# Fitting a nanobody to a winged helix-turn-helix protein

The target is a winged helix-turn-helix domain-containing protein from Bacteroidales, possibly just one domain of it. The site spans two helical stretches and nearby loops.

Target sequence: MVRLSINDKAYRIWQLLIDEKCMSVQGIAAHTYYEKEHVLLSLGWLIRENLVVLHDDDGVLLAELVTPISEKYY

The binder is a 116-residue nanobody (VHH) that starts as: QVQLQESGGGLVQAGGSLRLSCAASGNSISNILMGWYRQAPGKEREFVAGIYKESTFYADSVKGRFTISRDNAKNTVYLQMNSLKPEDTAVYYCAAYDPSLAENYWGQGTQVTVSS

Residues are numbered sequentially along each chain, not by an antibody scheme. Every structure and binding outcome here comes from computation, with nothing measured. A script makes each design by placing replacements in the incumbent, the best design so far.

## CDR2 and the surface around target Trp14

Does p.Tyr52Asn + p.Ser55Ala improve predicted binding? No, it makes it far worse. In the starting nanobody, CDR2 residues Tyr52 and Ser55 both lie against target Trp14, and Tyr52 also meets Ile18. The variant cannot be placed reliably on the target. Losing an aromatic ring from this hydrophobic patch is a plausible cause, but the two replacements are not separated.

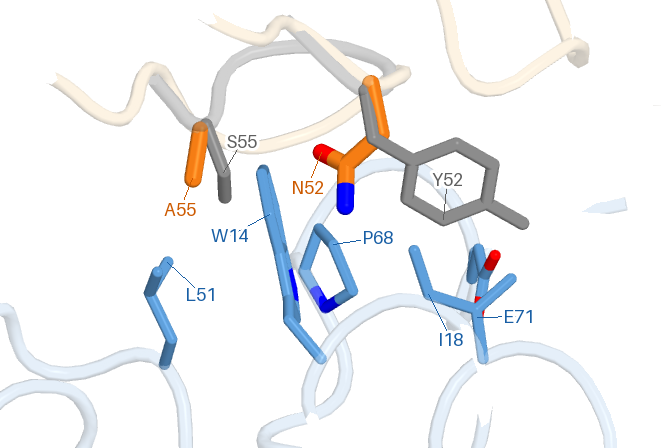
The p.Tyr52Asn + p.Ser55Ala variant is laid onto the earlier pose, with old side chains gray, new ones orange, and target residues, including Trp14 and Ile18, blue. Throughout, dashed lines are the polar contacts of just the one model drawn; the text follows the consensus of the predictions, so the two can differ.

So, is p.Ser55Arg + p.Leu101Val bad news for binding? No, predicted binding rises, and both replacements enter the incumbent. Binder Arg55 keeps serine's contact with target Trp14 and also reaches Leu51, probably because its long side chain offers more packing surface. CDR3 position 101 makes no lasting contact before or after, so the contacts point toward arginine without proving it responsible.

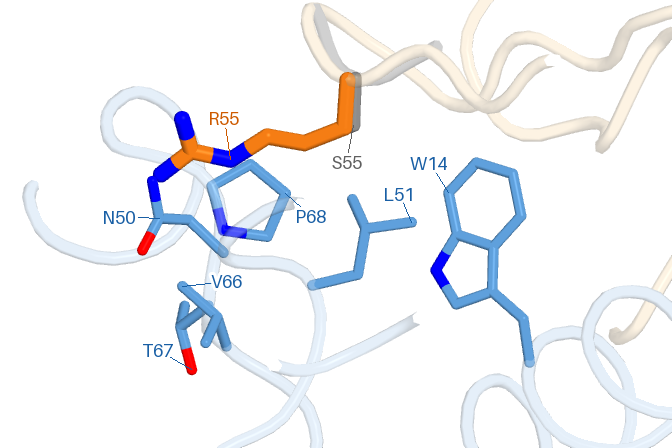
Replacement p.Ser55Arg appears with target Trp14, Leu51 and Pro68.

How does p.Ile32Met + p.Thr56Val stack up against the incumbent? It comes out ahead in the prediction, and both are carried forward. CDR1 position 32 has no steady contact either way, while CDR2 position 56 still only grazes target Trp14 and Leu51. Elsewhere, binder Tyr52 gains target Pro68, and binder Glu54 gains target Ile69. CDR2 may settle differently, though the replaced residues' own contacts do not explain the gain.

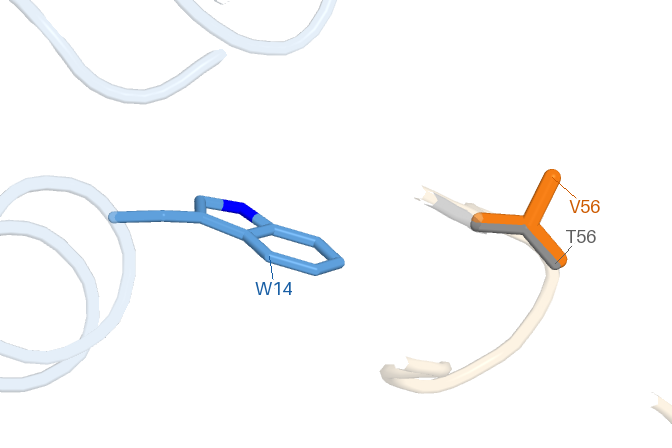
Replacement p.Thr56Val is shown beside target Trp14.

Can you say whether p.Lys53His raises predicted binding? It does, and this design becomes the incumbent. Binder Lys53 lies against target Pro68 and forms a salt bridge with Glu71. Histidine keeps both neighbours but trades the salt bridge for packing and a hydrogen bond with Ser70, while binder Arg55 gains Pro68. A compact polar ring seems to suit this target loop better than a flexible charged chain.

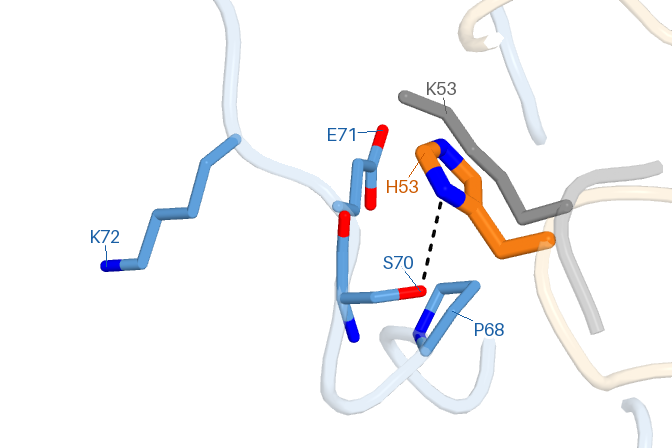
Replacement p.Lys53His is drawn with target Pro68, Ser70 and Glu71.

Would p.Tyr52Ile make a stronger or a weaker candidate? A far weaker one, by prediction. The incumbent's Tyr52 rests against target Trp14, Ile18 and Pro68 and hydrogen-bonds to Glu71. With isoleucine, no dependable binding arrangement emerges. Hydrophobicity alone appears insufficient, as isoleucine lacks tyrosine's reach, flat ring and hydroxyl.

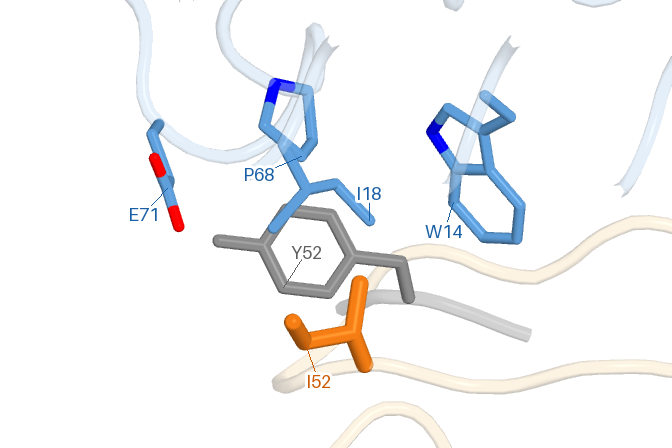
Replacement p.Tyr52Ile appears with target Trp14, Ile18, Pro68 and Glu71.

## CDR1 and CDR2 along the target's helix and loop

Does p.Gly35Lys + p.Tyr58Asn improve binding? No, predicted binding is much worse. Binder Gly35 in CDR1 skims target Tyr11, and binder Tyr58 in CDR2 skims target Asn7. The variant's placement is too uncertain to assign contacts. Lysine may crowd a space that glycine leaves open, or losing Tyr58 may unsettle CDR2.

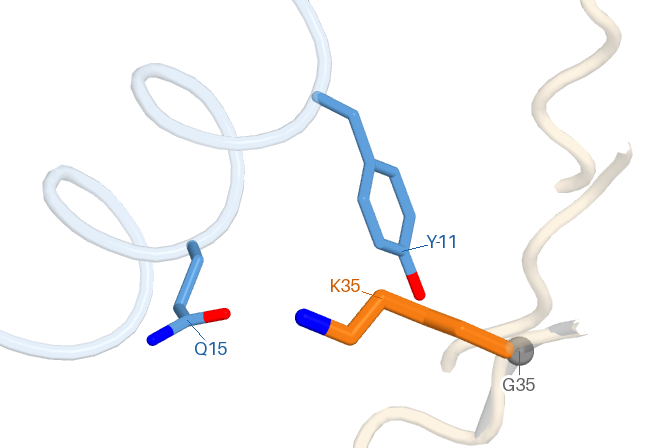
Replacement p.Gly35Lys is laid onto the earlier pose near target Tyr11 and Gln15.

Is p.Asn31Ile + p.Tyr52Arg bad news for binding? Yes, modelled binding suffers greatly. CDR1 position 31 has no stable contact in either form. Binder Arg52 still meets target Trp14 and Ile18 and forms a salt bridge with Glu71. However, binder positions 52, 54 and 55 all lose target Pro68, and binder Phe57 loses target Leu46. The added salt bridge apparently cannot make up for lost packing, although Ile31 may share the blame.

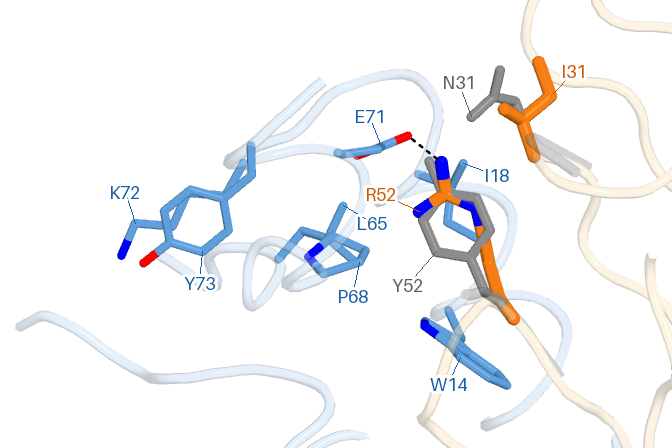
Replacements p.Asn31Ile + p.Tyr52Arg are shown with target Trp14, Ile18, Pro68 and Glu71.

How does p.Leu33Val compare with the incumbent on predicted binding? It falls behind. Leu33 in CDR1 nestles among target Tyr11, Trp14, Gln15 and Ile18, and the shorter valine loses Trp14. Binder Tyr52 and His53 also lose target Pro68, and Tyr52 loses its hydrogen bond to Glu71. Binder Arg55 gains a hydrogen bond to the target's Asn50 backbone, and binder Pro99 reaches target Asp19, but these apparently do not compensate.

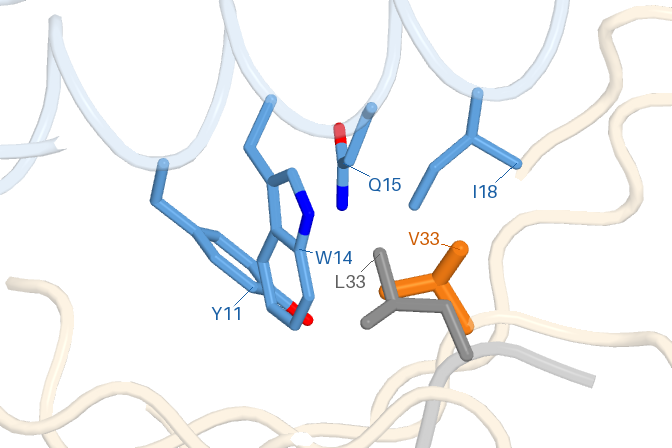
Replacement p.Leu33Val is drawn with target Tyr11, Trp14, Gln15 and Ile18.

Would you say p.Asn31Asp raises binding? It doesn't; predicted binding is about level, and the incumbent stays. Binder Asn31 has no regular partner, and aspartate only brushes target Tyr74. A negative charge this far toward the rim seems to matter little.

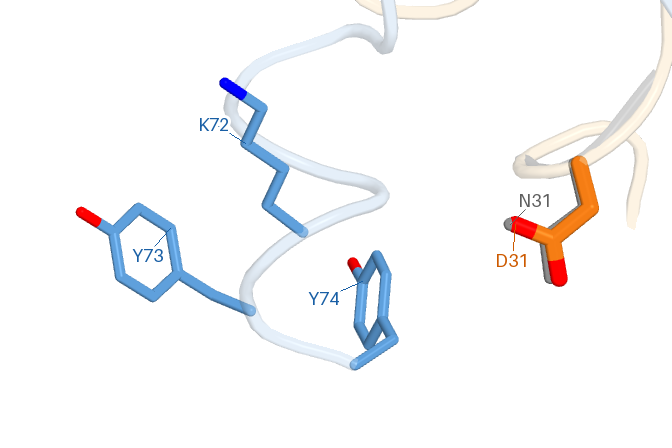
Replacement p.Asn31Asp appears with target Lys72, Tyr73 and Tyr74.

Would p.Leu33Ile + p.Ala59Gly be a stronger or a weaker candidate? Much weaker, the prediction suggests. Like valine, binder Ile33 loses target Trp14, and the same Tyr52 and His53 contacts disappear, although Arg55 gains a hydrogen bond to the target's Val66 backbone. In CDR2, Gly59 only skims target Asn7, where alanine sits snugly. Branching near the backbone may fit position 33 poorly, but the larger drop cannot be assigned to either replacement alone.

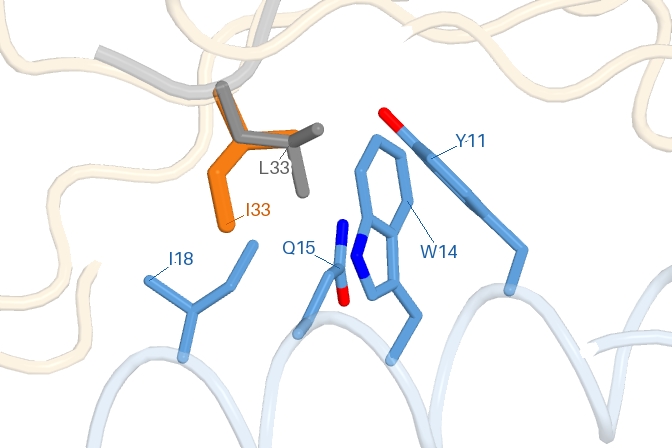
Replacement p.Leu33Ile is shown among target Tyr11, Trp14, Gln15 and Ile18.

## CDR2 and CDR3 across the site

Does p.His53Lys + p.Asn104Gln improve predicted binding? No, it makes it worse. Binder Lys53 restores the salt bridge with target Glu71 but gives up Ser70, and binder Arg55 loses target Pro68. CDR3 position 104 only grazes target Gln15 with either side chain. This mirrors the earlier gain from histidine, though Gln104 may also contribute.

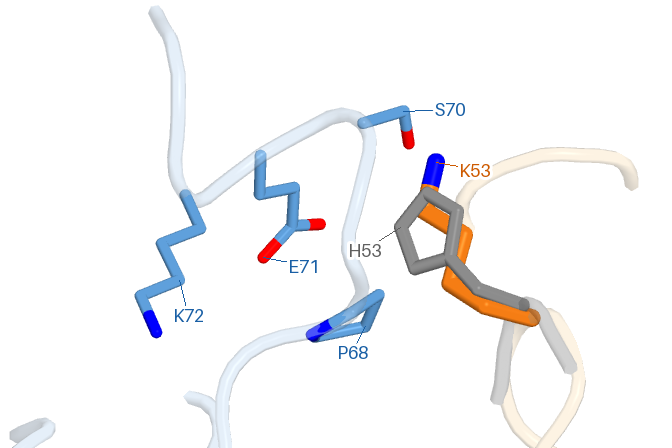
Replacement p.His53Lys appears beside target Pro68, Ser70 and Glu71.

Does p.Tyr58Asn + p.Tyr97Phe spell trouble for binding? Yes, predicted binding drops sharply, and the variant has no trustworthy placement. The incumbent's Tyr97 in CDR3 lies against target Gln15 and Asp19 and hydrogen-bonds to Asp19, which phenylalanine's side chain cannot do. Binder Tyr58 has only a glancing contact with target Asn7, yet both designs carrying Asn58 fare very poorly, so the missing hydroxyl at 97 cannot be singled out.

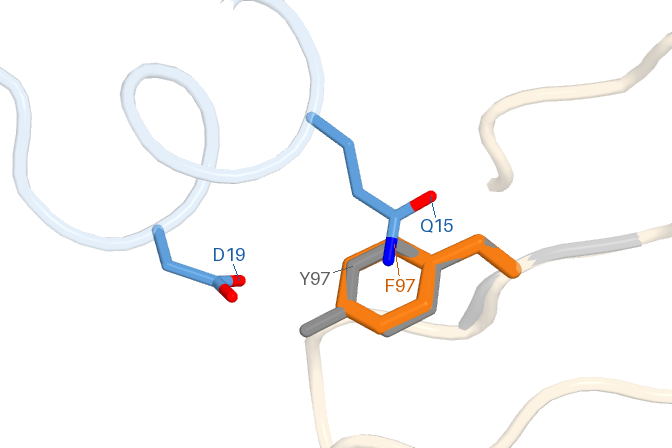
Replacement p.Tyr97Phe is laid onto the earlier pose beside target Gln15 and Asp19.

Where does p.Phe57Trp stand against the incumbent? Far behind on computed binding. Phe57 in CDR2 occupies a largely hydrophobic pocket formed by target Ala10, Tyr11, Trp14, Trp45, Leu46, Glu49 and Leu51. Tryptophan yields no reliable complex. It is also aromatic, but its larger ring system probably overfills the pocket.

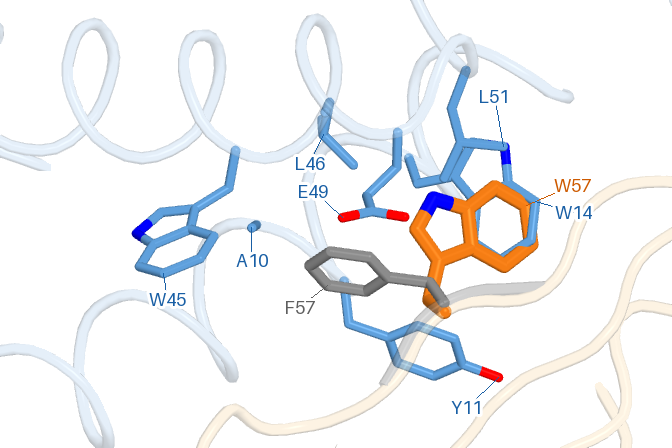
Replacement p.Phe57Trp is laid onto the earlier pose among target Tyr11, Trp14, Trp45, Leu46 and Leu51.

Can you tell whether p.Arg55Leu + p.Tyr97Arg raises binding? It doesn't; it greatly lowers predicted binding. Binder Leu55 keeps target Leu51 and picks up Trp45, but loses Trp14 and Pro68. Binder Arg97 merely brushes target Gln15 and loses Asp19, despite their opposite charges. Losses at either position could account for the result.

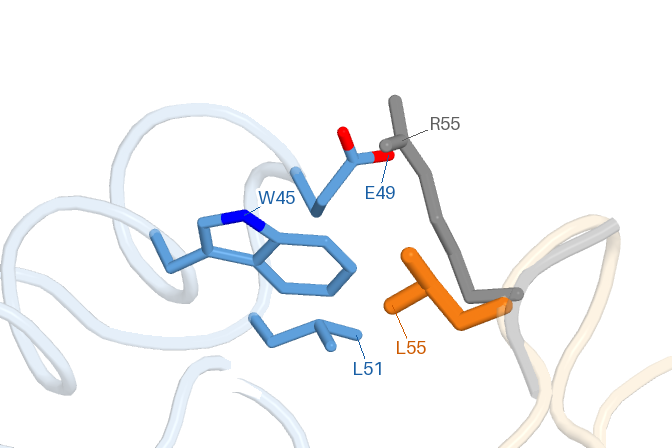
Replacement p.Arg55Leu is shown with target Trp45, Glu49 and Leu51, the old binder laid onto the new pose.

Is p.Asn31Ile + p.His53Asn a stronger or a weaker candidate? Weaker, by prediction. Binder position 31 again has no steady partner. Asn53 keeps target Pro68 but loses Ser70 and Glu71. Binder Tyr52 and Glu54 lose Pro68, and Tyr52 loses its Glu71 hydrogen bond, while Arg55 gains one to the target's Asn50 backbone. Asparagine may be too small to stand in for histidine, though its effect is not isolated.

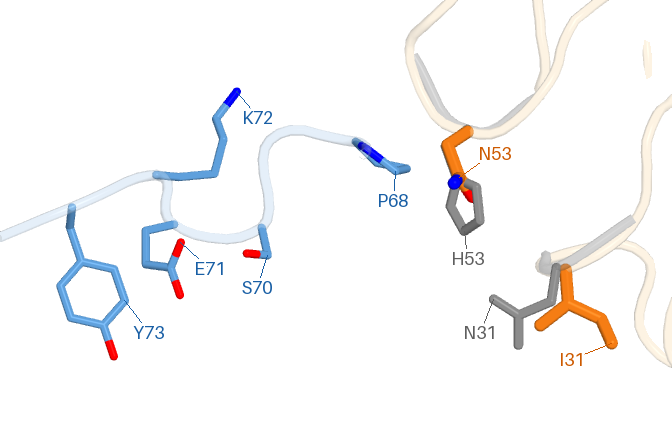
Replacements p.Asn31Ile + p.His53Asn are drawn with target Pro68, Ser70 and Glu71.

Does p.Gly50Pro + p.Tyr97Trp improve binding? No, modelled binding is far worse. In CDR2, Gly50 lightly touches target Tyr11 and Trp14, whereas proline presses against Tyr11. Binder Trp97 keeps target Gln15 but loses Asp19. Although binder Tyr37 gains a hydrogen bond to target Tyr11, binder Phe47 loses its backbone hydrogen bond to target Asp8, and His53 and Arg55 lose packing on target Glu71 and Pro68, respectively. Proline's rigidity or tryptophan's bulk may shift the whole fit.

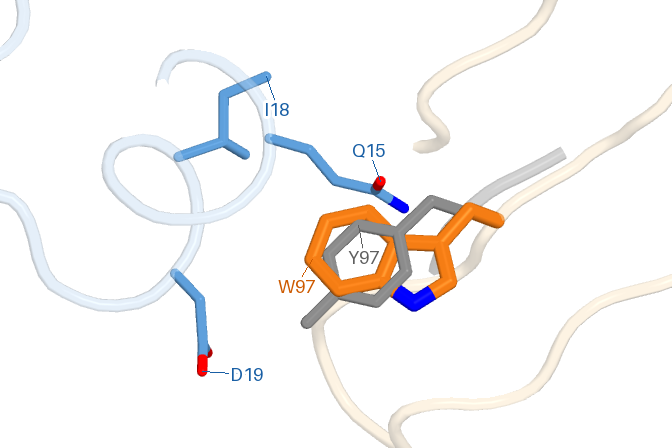
Replacement p.Tyr97Trp appears with target Gln15, Ile18 and Asp19.

## The whole interface

The best design carries p.Ile32Met + p.Lys53His + p.Ser55Arg + p.Thr56Val + p.Leu101Val. It is predicted to be a far better binder than the start, and its interface is modelled with confidence.

Its sequence is: QVQLQESGGGLVQAGGSLRLSCAASGNSISNMLMGWYRQAPGKEREFVAGIYHERVFYADSVKGRFTISRDNAKNTVYLQMNSLKPEDTAVYYCAAYDPSVAENYWGQGTQVTVSS

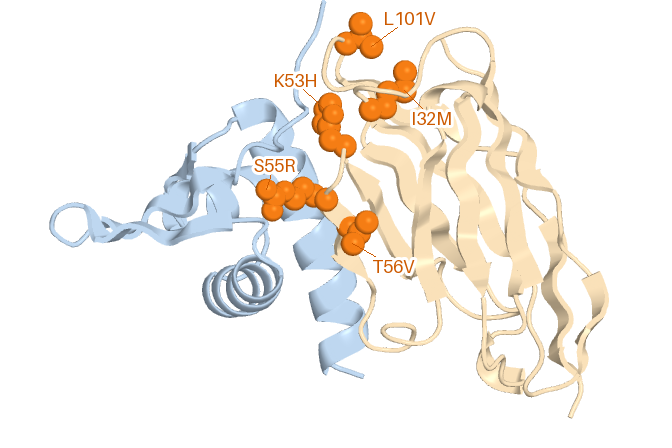
The final complex shows the target in pale blue and the binder in pale orange, with side chains that differ from the start as orange spheres.

The predictions favor a closely fitted hydrophobic core around target Trp14: binder Phe57 in its pocket, Leu33 along the helix, and Tyr52 linking that helix to target Pro68 and Glu71. Beside this core, they favor histidine at 53, hydrogen-bonded to target Ser70, and, less certainly, a long arginine at 55. Binder Tyr97 seems worth keeping for its hydrogen bond to target Asp19, though it is never replaced alone. Framework residues Phe47, Asp60 and Lys63 add polar contacts with target Asp8, Asn7 and Glu49, respectively, and remain untested.

The predictions discourage enlarging Phe57 to tryptophan, placing valine or isoleucine at 33, removing the ring at 52, or giving up loop packing for a salt bridge to target Glu71. Paired replacements also suggest caution at binder Gly35, Gly50 and Tyr58. Overall, they favor side chains shaped to hold the target's helices and its Pro68 loop at the same time.